The target is a DUF3892 domain-containing protein from Lactococcus, or possibly one domain of it: MANYQITHIRVSDNNATSTEKITHVKILANDPAYTVNDIIGLIQQGHQFFYTTTPYQTTKSFIEVATSSLGNKYIRTKANYTTRDNLLSLPRF

The starting antibody Fv, numbered sequentially along each chain: VH: QVQLVESGGGVVQPGRSLRLSCAASGFTFSRHYMHWVRQAPGKGLEWVAIILYDGIVKYYADSVKGRFTISRDNSKNTLHLQMNSLRAEDTAIYYCARDIDFDDDDPVGPALDVWGQGTTVTVSS VL: QSVLTQPPSVSEAPRQRVTISCSGSSSLIENSNVNWYQQFPGKAPKLLIYYNNKRPSGVSDRFSGSKSGTSASLAISGLQSEDEAYYYCAAGDESRERYVFGGGTKLTVL

Computed backbone of the complex, before any changes:
Amino acid sequence: MANYQITHIRVSDNNATSTEKITHVKILANDPAYTVNDIIGLIQQGHQFFYTTTPYQTTKSFIEVATSSLGNKYIRTKANYTTRDNLLSLPRF
Amino acid sequence: QVQLVESGGGVVQPGRSLRLSCAASGFTFSRHYMHWVRQAPGKGLEWVAIILYDGIVKYYADSVKGRFTISRDNSKNTLHLQMNSLRAEDTAIYYCARDIDFDDDDPVGPALDVWGQGTTVTVSS
Amino acid sequence: QSVLTQPPSVSEAPRQRVTISCSGSSSLIENSNVNWYQQFPGKAPKLLIYYNNKRPSGVSDRFSGSKSGTSASLAISGLQSEDEAYYYCAAGDESRERYVFGGGTKLTVL
């Protein structure tokens, strides 16, 4: 089971302030973009996804599936004591 | 197989410019962050700069900020260091270095797993 | 002065064990992933240990790394004359967005 690195995000709203607005991601060394639903499905199959916001970060920021108040599934940063949710700070495409 | 080869070193006067190149082969260049590291004669290693895989995000040591520019061309598998306003203290061997690829474990961060042989820059009047 | 402190030199007899220390702030040692590089005179550095205690392929298990508090250590067991080299610790410094090398330690095999 490999760890896949998310490098870029696409959002449905250029002014997005919530990871609920992420629609697509790019994975390092993969050409096609993945929909957020593809990523959710892969996470549910036991694959792991992460990102880093700087090259100096010492631990991975892992991705988890979450459910909005309206019941829609989305991806967000898995919480830990030292990791802030900076997923929206990734480069856009 | 995996190889980094630096070029472009030479002797220059203070205040002049020099451009270093690094040719990469034997690996997927665009998957790796790349670094420049230098070593003054008889001294230790000094990190100079890093460039991320897409060539956009860059970081520099304070000693070279504003004077040096790191760049890469992923289509040609080359890394560059443009060195402007050179000073005597920039005299060193300059190494091109590859940042390690991630593995399945949690730890990440810089680790320089492949190095070139270096190219020598001498800044003297 | 380097913000990662190493002894300037260490020496030990063949077949013995030596340790090389690397100390620094908690951000550089305790809360980071420490690497070690070996450099022979006139040669490029080589990654010896990464992320505190991992060995790259091709590095002898005579080399080991460890970290405790604000100090990291490189241990070399079964010393051989070909281990005579300079050894550098290094760490990323997220708060200052840089990579930092220690001052280096010259190992002499007696």

Every structure here, and every gain or loss in binding, was computed rather than measured.

## Design 1: heavy-chain 104 and 106

Heavy-chain Asp104→Ile + Asp106→Tyr ranked far worse than the starting design. Both aspartates sat in CDR-H3 and hydrogen-bonded to the target's backbone, Asp104 at Asn3 and Asp106 at Lys60, with Asp106 also resting against target Thr59. The variant could not be docked reliably, so it had no new contacts to inspect. Losing small hydrogen-bond acceptors was a plausible cause, though neither swap was isolated.

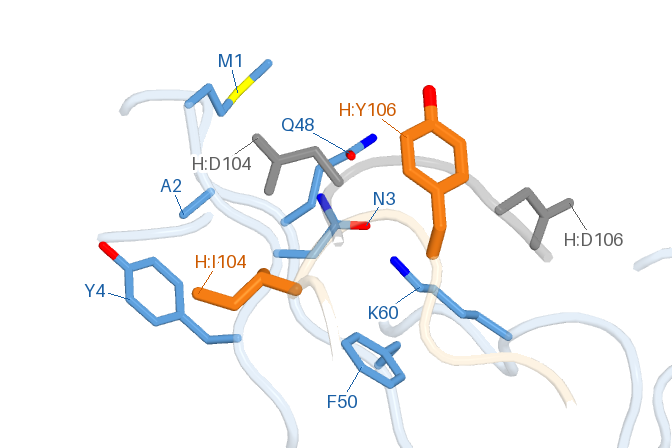
Heavy-chain Asp104→Ile + Asp106→Tyr laid onto the earlier pose near target Asn3, Phe50 and Lys60, with old side chains gray, new ones orange and target residues blue. Each close-up shows one of several predicted models, with close polar atoms joined by dashes; some don't hold up in repeat predictions, and the text doesn't count them.

## Design 2: heavy-chain 105 and light-chain 97

With heavy-chain Asp105→Gln + light-chain Glu97→Tyr, predicted affinity was much lower. Asp105 had bonded through its backbone to target Lys60, while Glu97, in CDR-L3, had lain against target Tyr56 and bonded to it through its own backbone. Both bonds could in principle have survived, yet the modelled complex became uncertain. The acidic side chains may have helped shape the loops or complement the target's charge.

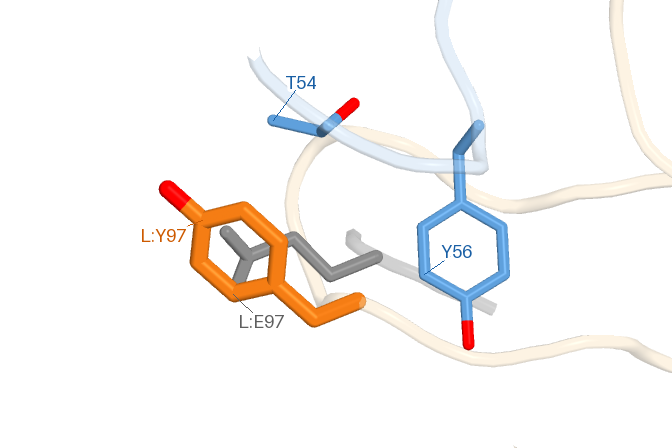
Light-chain Glu97→Tyr beside target Thr54 and Tyr56.

## Design 3: heavy-chain 108

Heavy-chain Val108→Gln was predicted to weaken binding severely. This CDR-H3 valine had nestled against target Thr58, Thr59 and Lys60, making a backbone-to-backbone hydrogen bond with Thr58. With glutamine, no dependable binding mode emerged. A compact, branched side chain probably suited both the close fit and the backbone pairing better than a long polar one.

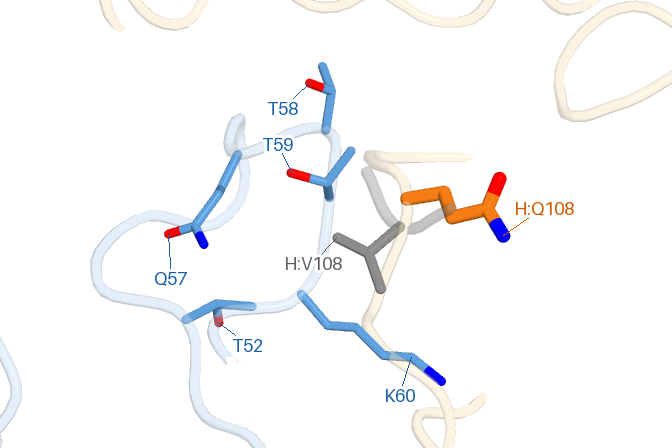
Heavy-chain Val108→Gln laid onto the earlier pose, alongside target Thr58, Thr59 and Lys60.

## Design 4: heavy-chain 30

Heavy-chain Ser30→Lys ranked better than the start. The serine, in CDR-H1, had made no lasting contact, whereas lysine reached target Ala29 and formed a salt bridge with target Asp31. Elsewhere, heavy-chain Phe102 met target Asn3, and the backbone of light-chain Arg98 bonded to target Tyr56. The likeliest explanation was that a long, positive side chain had found an acidic partner without sacrificing an existing contact. This became the working design.

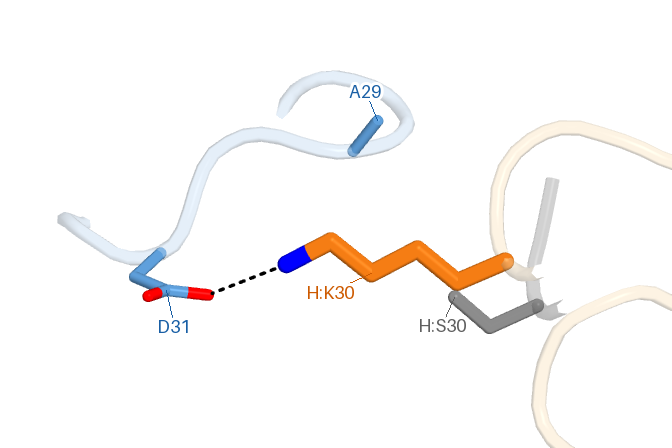
Heavy-chain Ser30→Lys with target Ala29 and Asp31.

## Design 5: heavy-chain 106 and light-chain 33

Predicted affinity fell far below the working design's with heavy-chain Asp106→Gln + light-chain Asn33→Thr. Asp106 had touched target Thr59 and held the backbone of target Lys60 through both its side chain and main chain. Asn33, in CDR-L1, had bonded to the backbone of target Thr58. The variant's placement was unresolved. Both replacements were polar, but their different reach may have spoiled the bonding geometry.

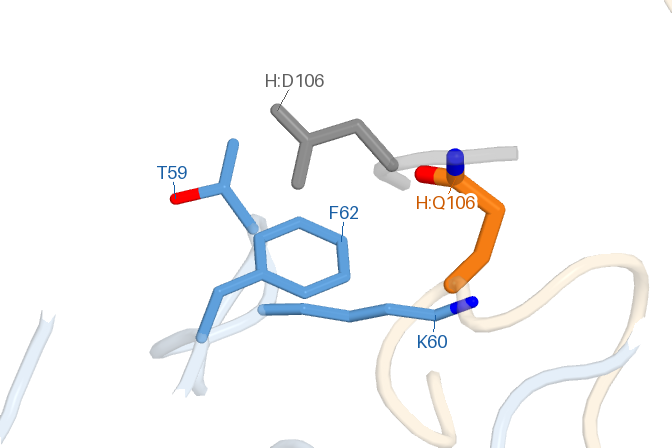
Heavy-chain Asp106→Gln laid onto the earlier pose near target Thr59, Lys60 and Phe62.

## Design 6: heavy-chain 50 and 52

The heavy-chain pair Ile50→Val + Leu52→Phe ranked much worse. Both original CDR-H2 residues had pressed against target Pro55, and the variant gave no trustworthy complex. Shrinking one wall of this hydrophobic cradle while enlarging another may have ruined its fit around the proline ring. Keeping the side chains nonpolar was not enough.

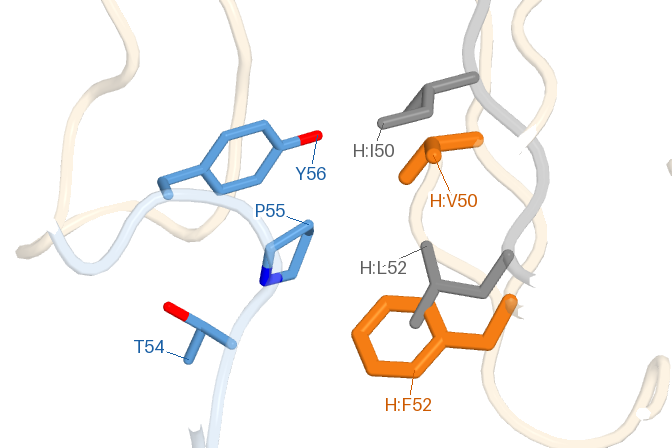
Heavy-chain Ile50→Val + Leu52→Phe near target Thr54, Pro55 and Tyr56.

## Design 7: heavy-chain 33 and 109

Heavy-chain Tyr33→Trp + Gly109→Asp was predicted to weaken binding greatly. Tyr33, in CDR-H1, had lain against target Pro55, and Gly109, in CDR-H3, had only brushed target Pro55 and Gln57. Again, the antibody could not be positioned with confidence. A bigger ring might have crowded the proline, or aspartate might have denied the loop a conformation open to glycine.

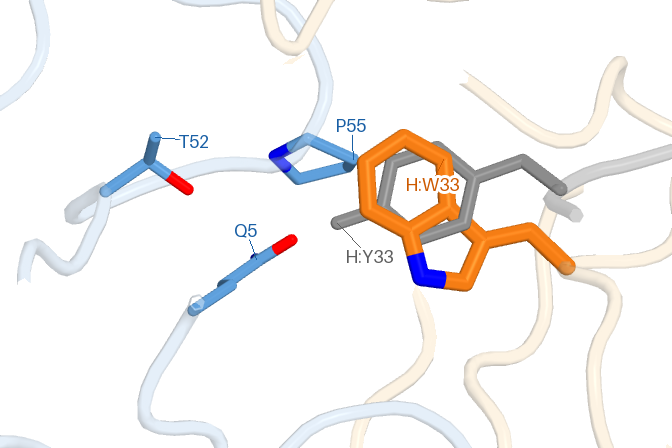
Heavy-chain Tyr33→Trp near target Gln5, Thr52 and Pro55.

## Design 8: position 33 in both chains

For heavy-chain Tyr33→Arg + light-chain Asn33→Asp, predicted affinity was far lower. Arginine kept the contact with target Pro55, but aspartate lost the bond to the backbone of target Thr58, perhaps because it could not donate a hydrogen bond as asparagine could. The heavy chain also rearranged its contacts: Tyr53 traded target Thr7 for Gln5, Asp54 bonded to target His8, and Phe102 left target Asn3 and Gln5. The new contacts evidently did not compensate.

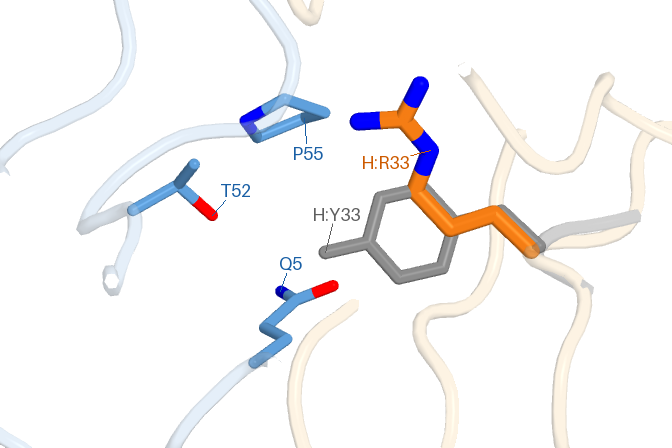
Heavy-chain Tyr33→Arg near target Gln5, Thr52 and Pro55.

## Design 9: heavy-chain 56 and 107

Heavy-chain Ile56→Glu + Pro107→Ser raised predicted affinity. Position 56, in CDR-H2, had no persistent contact before or after. In CDR-H3, proline had grazed target Thr58, and serine grazed both Thr58 and Lys60. Heavy-chain Asp106 gave up target Thr59 and its side-chain bond to the Lys60 backbone, settling against target Phe62, while light-chain Asn33 drew against target Thr58. Removing proline may have let the loop relax, but the contacts did not clearly explain the gain or credit either swap. Both joined Lys30 in the working design.

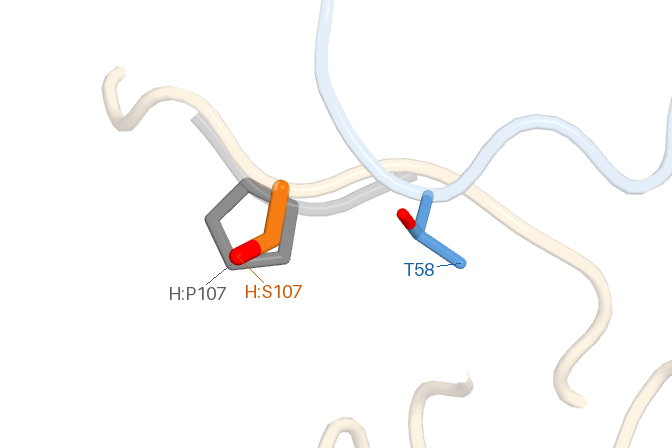
Heavy-chain Pro107→Ser beside target Thr58.

## Design 10: heavy-chain 105 and light-chain 98

Heavy-chain Asp105→Pro + light-chain Arg98→Lys ranked far below the working design. Pro105 lost the backbone bond to target Lys60 and only skimmed target Asn3, Lys60 and Phe62. Light-chain 98 had marginal contact with target Tyr56 either way. Within CDR-H3, Asp104 replaced Asp103 as a backbone partner of Lys60, Phe102 left target Asn3 and Asp106 left target Phe62, although Val108 gained target Thr52 and Gln57. Proline's constrained backbone may have distorted the loop.

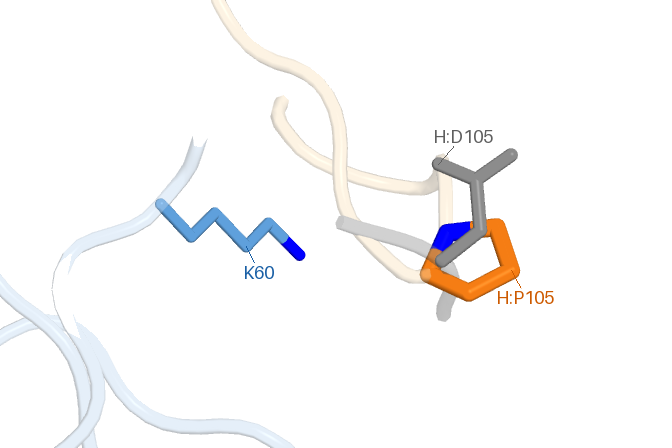
Heavy-chain Asp105→Pro beside target Lys60.

## Design 11: heavy-chain 32

On its own, heavy-chain His32→Tyr was predicted to weaken binding. Neither side chain at this CDR-H1 position engaged the target consistently, and neighbouring heavy-chain Arg31 actually gained a contact with target Leu28. The contacts did not account for the loss, and the working design kept its histidine.

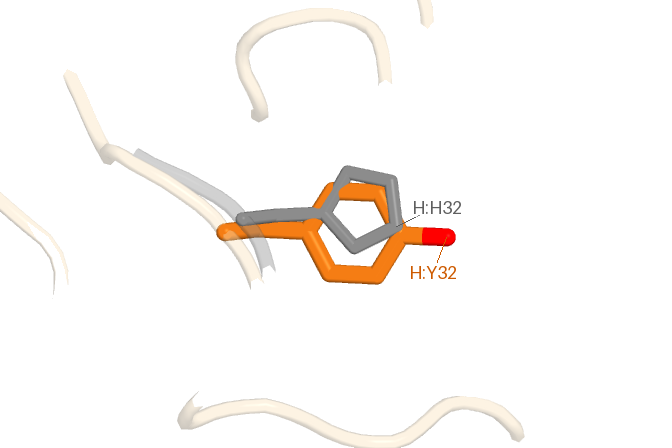
Heavy-chain His32→Tyr, with no target residue close enough to be drawn.

## Design 12: heavy-chain 105 and light-chain 33

Predicted affinity dropped sharply with heavy-chain Asp105→Trp + light-chain Asn33→Ser. Tryptophan retained the backbone bond to target Lys60 and spread over target Asn3, Gln48 and Phe62, but the shorter serine lost the bond to target Thr58 and scarcely reached it. In the heavy chain, Asp104 again took over from Asp103 at Lys60, Phe102 lost target Gln5 and Asp106 lost Phe62, while Asp54 met target His8 and Val108 met target Thr52. The large ring may have won its contacts at its neighbours' expense, though the serine could also have been responsible.

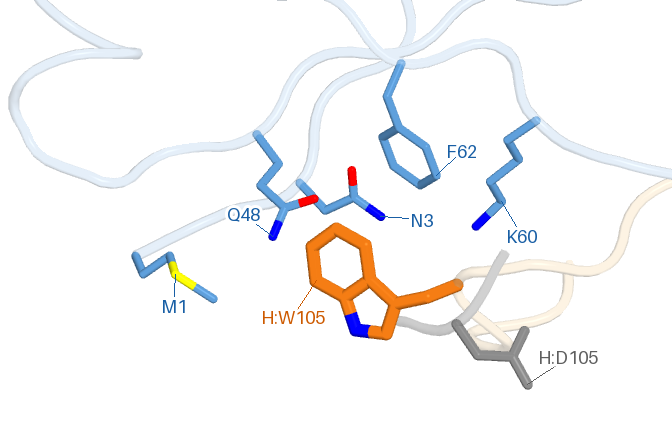
Heavy-chain Asp105→Trp among target Asn3, Gln48, Lys60 and Phe62.

## Design 13: heavy-chain 32 and 53

Heavy-chain His32→Tyr + Tyr53→Glu ranked better than the working design. Tyr32 still stayed clear of the target. In CDR-H2, Tyr53 had covered target Thr7 and Leu28, and glutamate kept only Leu28. Heavy-chain Arg31 again reached Leu28, and heavy-chain Tyr33 gained a hydrogen bond to target Gln5. Since His32→Tyr alone had ranked worse on the same background, Glu53 made the difference, either by itself or in concert with Tyr32. Removing the bulky ring perhaps let CDR-H1 settle closer. Both swaps were carried forward.

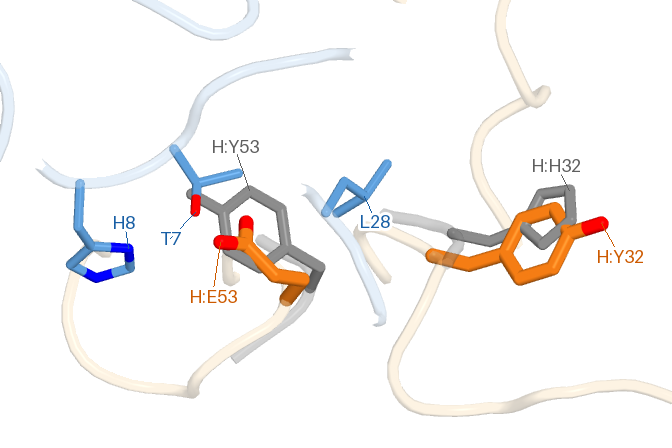
Heavy-chain Tyr53→Glu + His32→Tyr, with target Thr7, His8 and Leu28.

## Design 14: heavy-chain 102 and light-chain 97

Heavy-chain Phe102→Thr + light-chain Glu97→Tyr lowered predicted affinity. The CDR-H3 phenylalanine had spanned target Asn3, Gln5 and Phe50. Threonine kept only Phe50 of these, adding a hydrogen bond to target Lys60. Tyr97 preserved the backbone bond to target Tyr56 and leaned against target Thr54 and Tyr56. These gains may not have repaid the loss of a broad aromatic contact across the target's strands, although the swaps could not be judged separately.

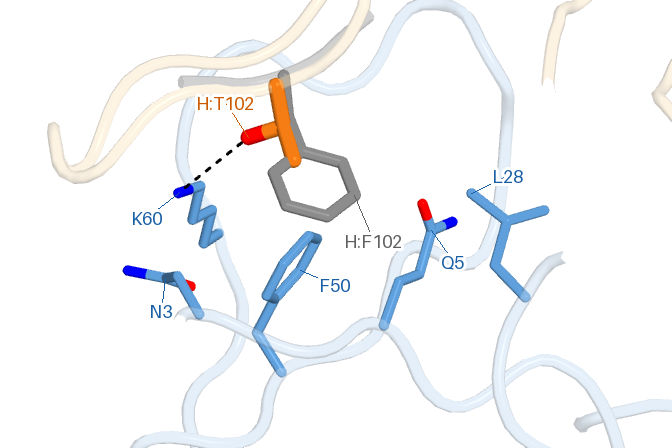
Heavy-chain Phe102→Thr near target Asn3, Gln5, Phe50 and Lys60.

## Design 15: heavy-chain 33 and 102

Heavy-chain Tyr33→Gln + Phe102→Ser ranked much worse. Gln33 lost the bond to target Gln5 and hardly touched target Pro55, while Ser102 abandoned target Asn3, Gln5 and Phe50 for a glancing contact with Lys60. Elsewhere in the heavy chain, Arg31 left target Leu28, Gly109 lost its backbone pairing with target Gln57, Asp104 replaced Asp103 at Lys60, and Val108 gained target Thr52. Removing both rings probably left too little surface to seat the antibody.

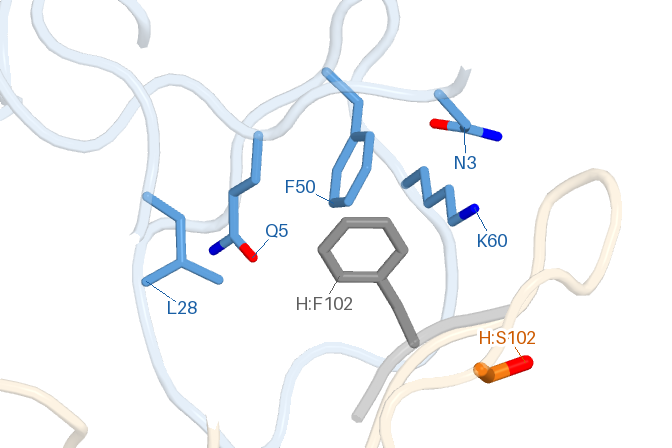
Heavy-chain Phe102→Ser near target Asn3, Gln5, Phe50 and Lys60.

## What the target wants

Design 13 was the best overall, ranking far better than the start with a confidently modelled interface. It carried heavy-chain Ser30→Lys + His32→Tyr + Tyr53→Glu + Ile56→Glu + Pro107→Ser.

Its sequence: VH: QVQLVESGGGVVQPGRSLRLSCAASGFTFKRYYMHWVRQAPGKGLEWVAIILEDGEVKYYADSVKGRFTISRDNSKNTLHLQMNSLRAEDTAIYYCARDIDFDDDDSVGPALDVWGQGTTVTVSS VL: QSVLTQPPSVSEAPRQRVTISCSGSSSLIENSNVNWYQQFPGKAPKLLIYYNNKRPSGVSDRFSGSKSGTSASLAISGLQSEDEAYYYCAAGDESRERYVFGGGTKLTVL

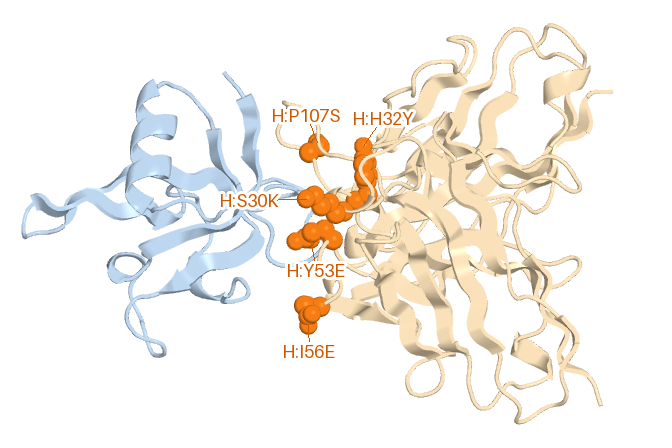
The final complex, with the target pale blue, the binder pale orange and side chains differing from the start shown as orange spheres.

The predictions favored preserving the grip on the target's Thr54–Lys60 loop. Target Pro55 was cradled by the rings and aliphatic side chains of heavy-chain Tyr33, Ile50, Leu52, Tyr59 and Pro110, with target Tyr56 held by the last two and light-chain Glu94 and Glu97. Heavy-chain Gly109, Val108 and Asp106 paired with the backbone of target Gln57, Thr58 and Lys60, respectively. The favored arrangement kept a compact valine at 108, the CDR-H3 aspartates around Lys60, and an amide at light-chain 33 to bond to Thr58.

Beyond that loop, the predictions favored an aromatic ring at heavy-chain 102 over target Asn3, Gln5 and Phe50, and a lysine at heavy-chain 30 facing target Asp31. Glutamate was preferred at heavy-chain 53, beside target Leu28, at least with Tyr32 present. The gains came from the margins of the interface and from weakly engaged positions. Most losses came from paired swaps, so individual blame remained uncertain, but the predictions argued against reshaping the Pro55 cradle, replacing the CDR-H3 aspartates, or trading the central aromatic rings for small polar side chains.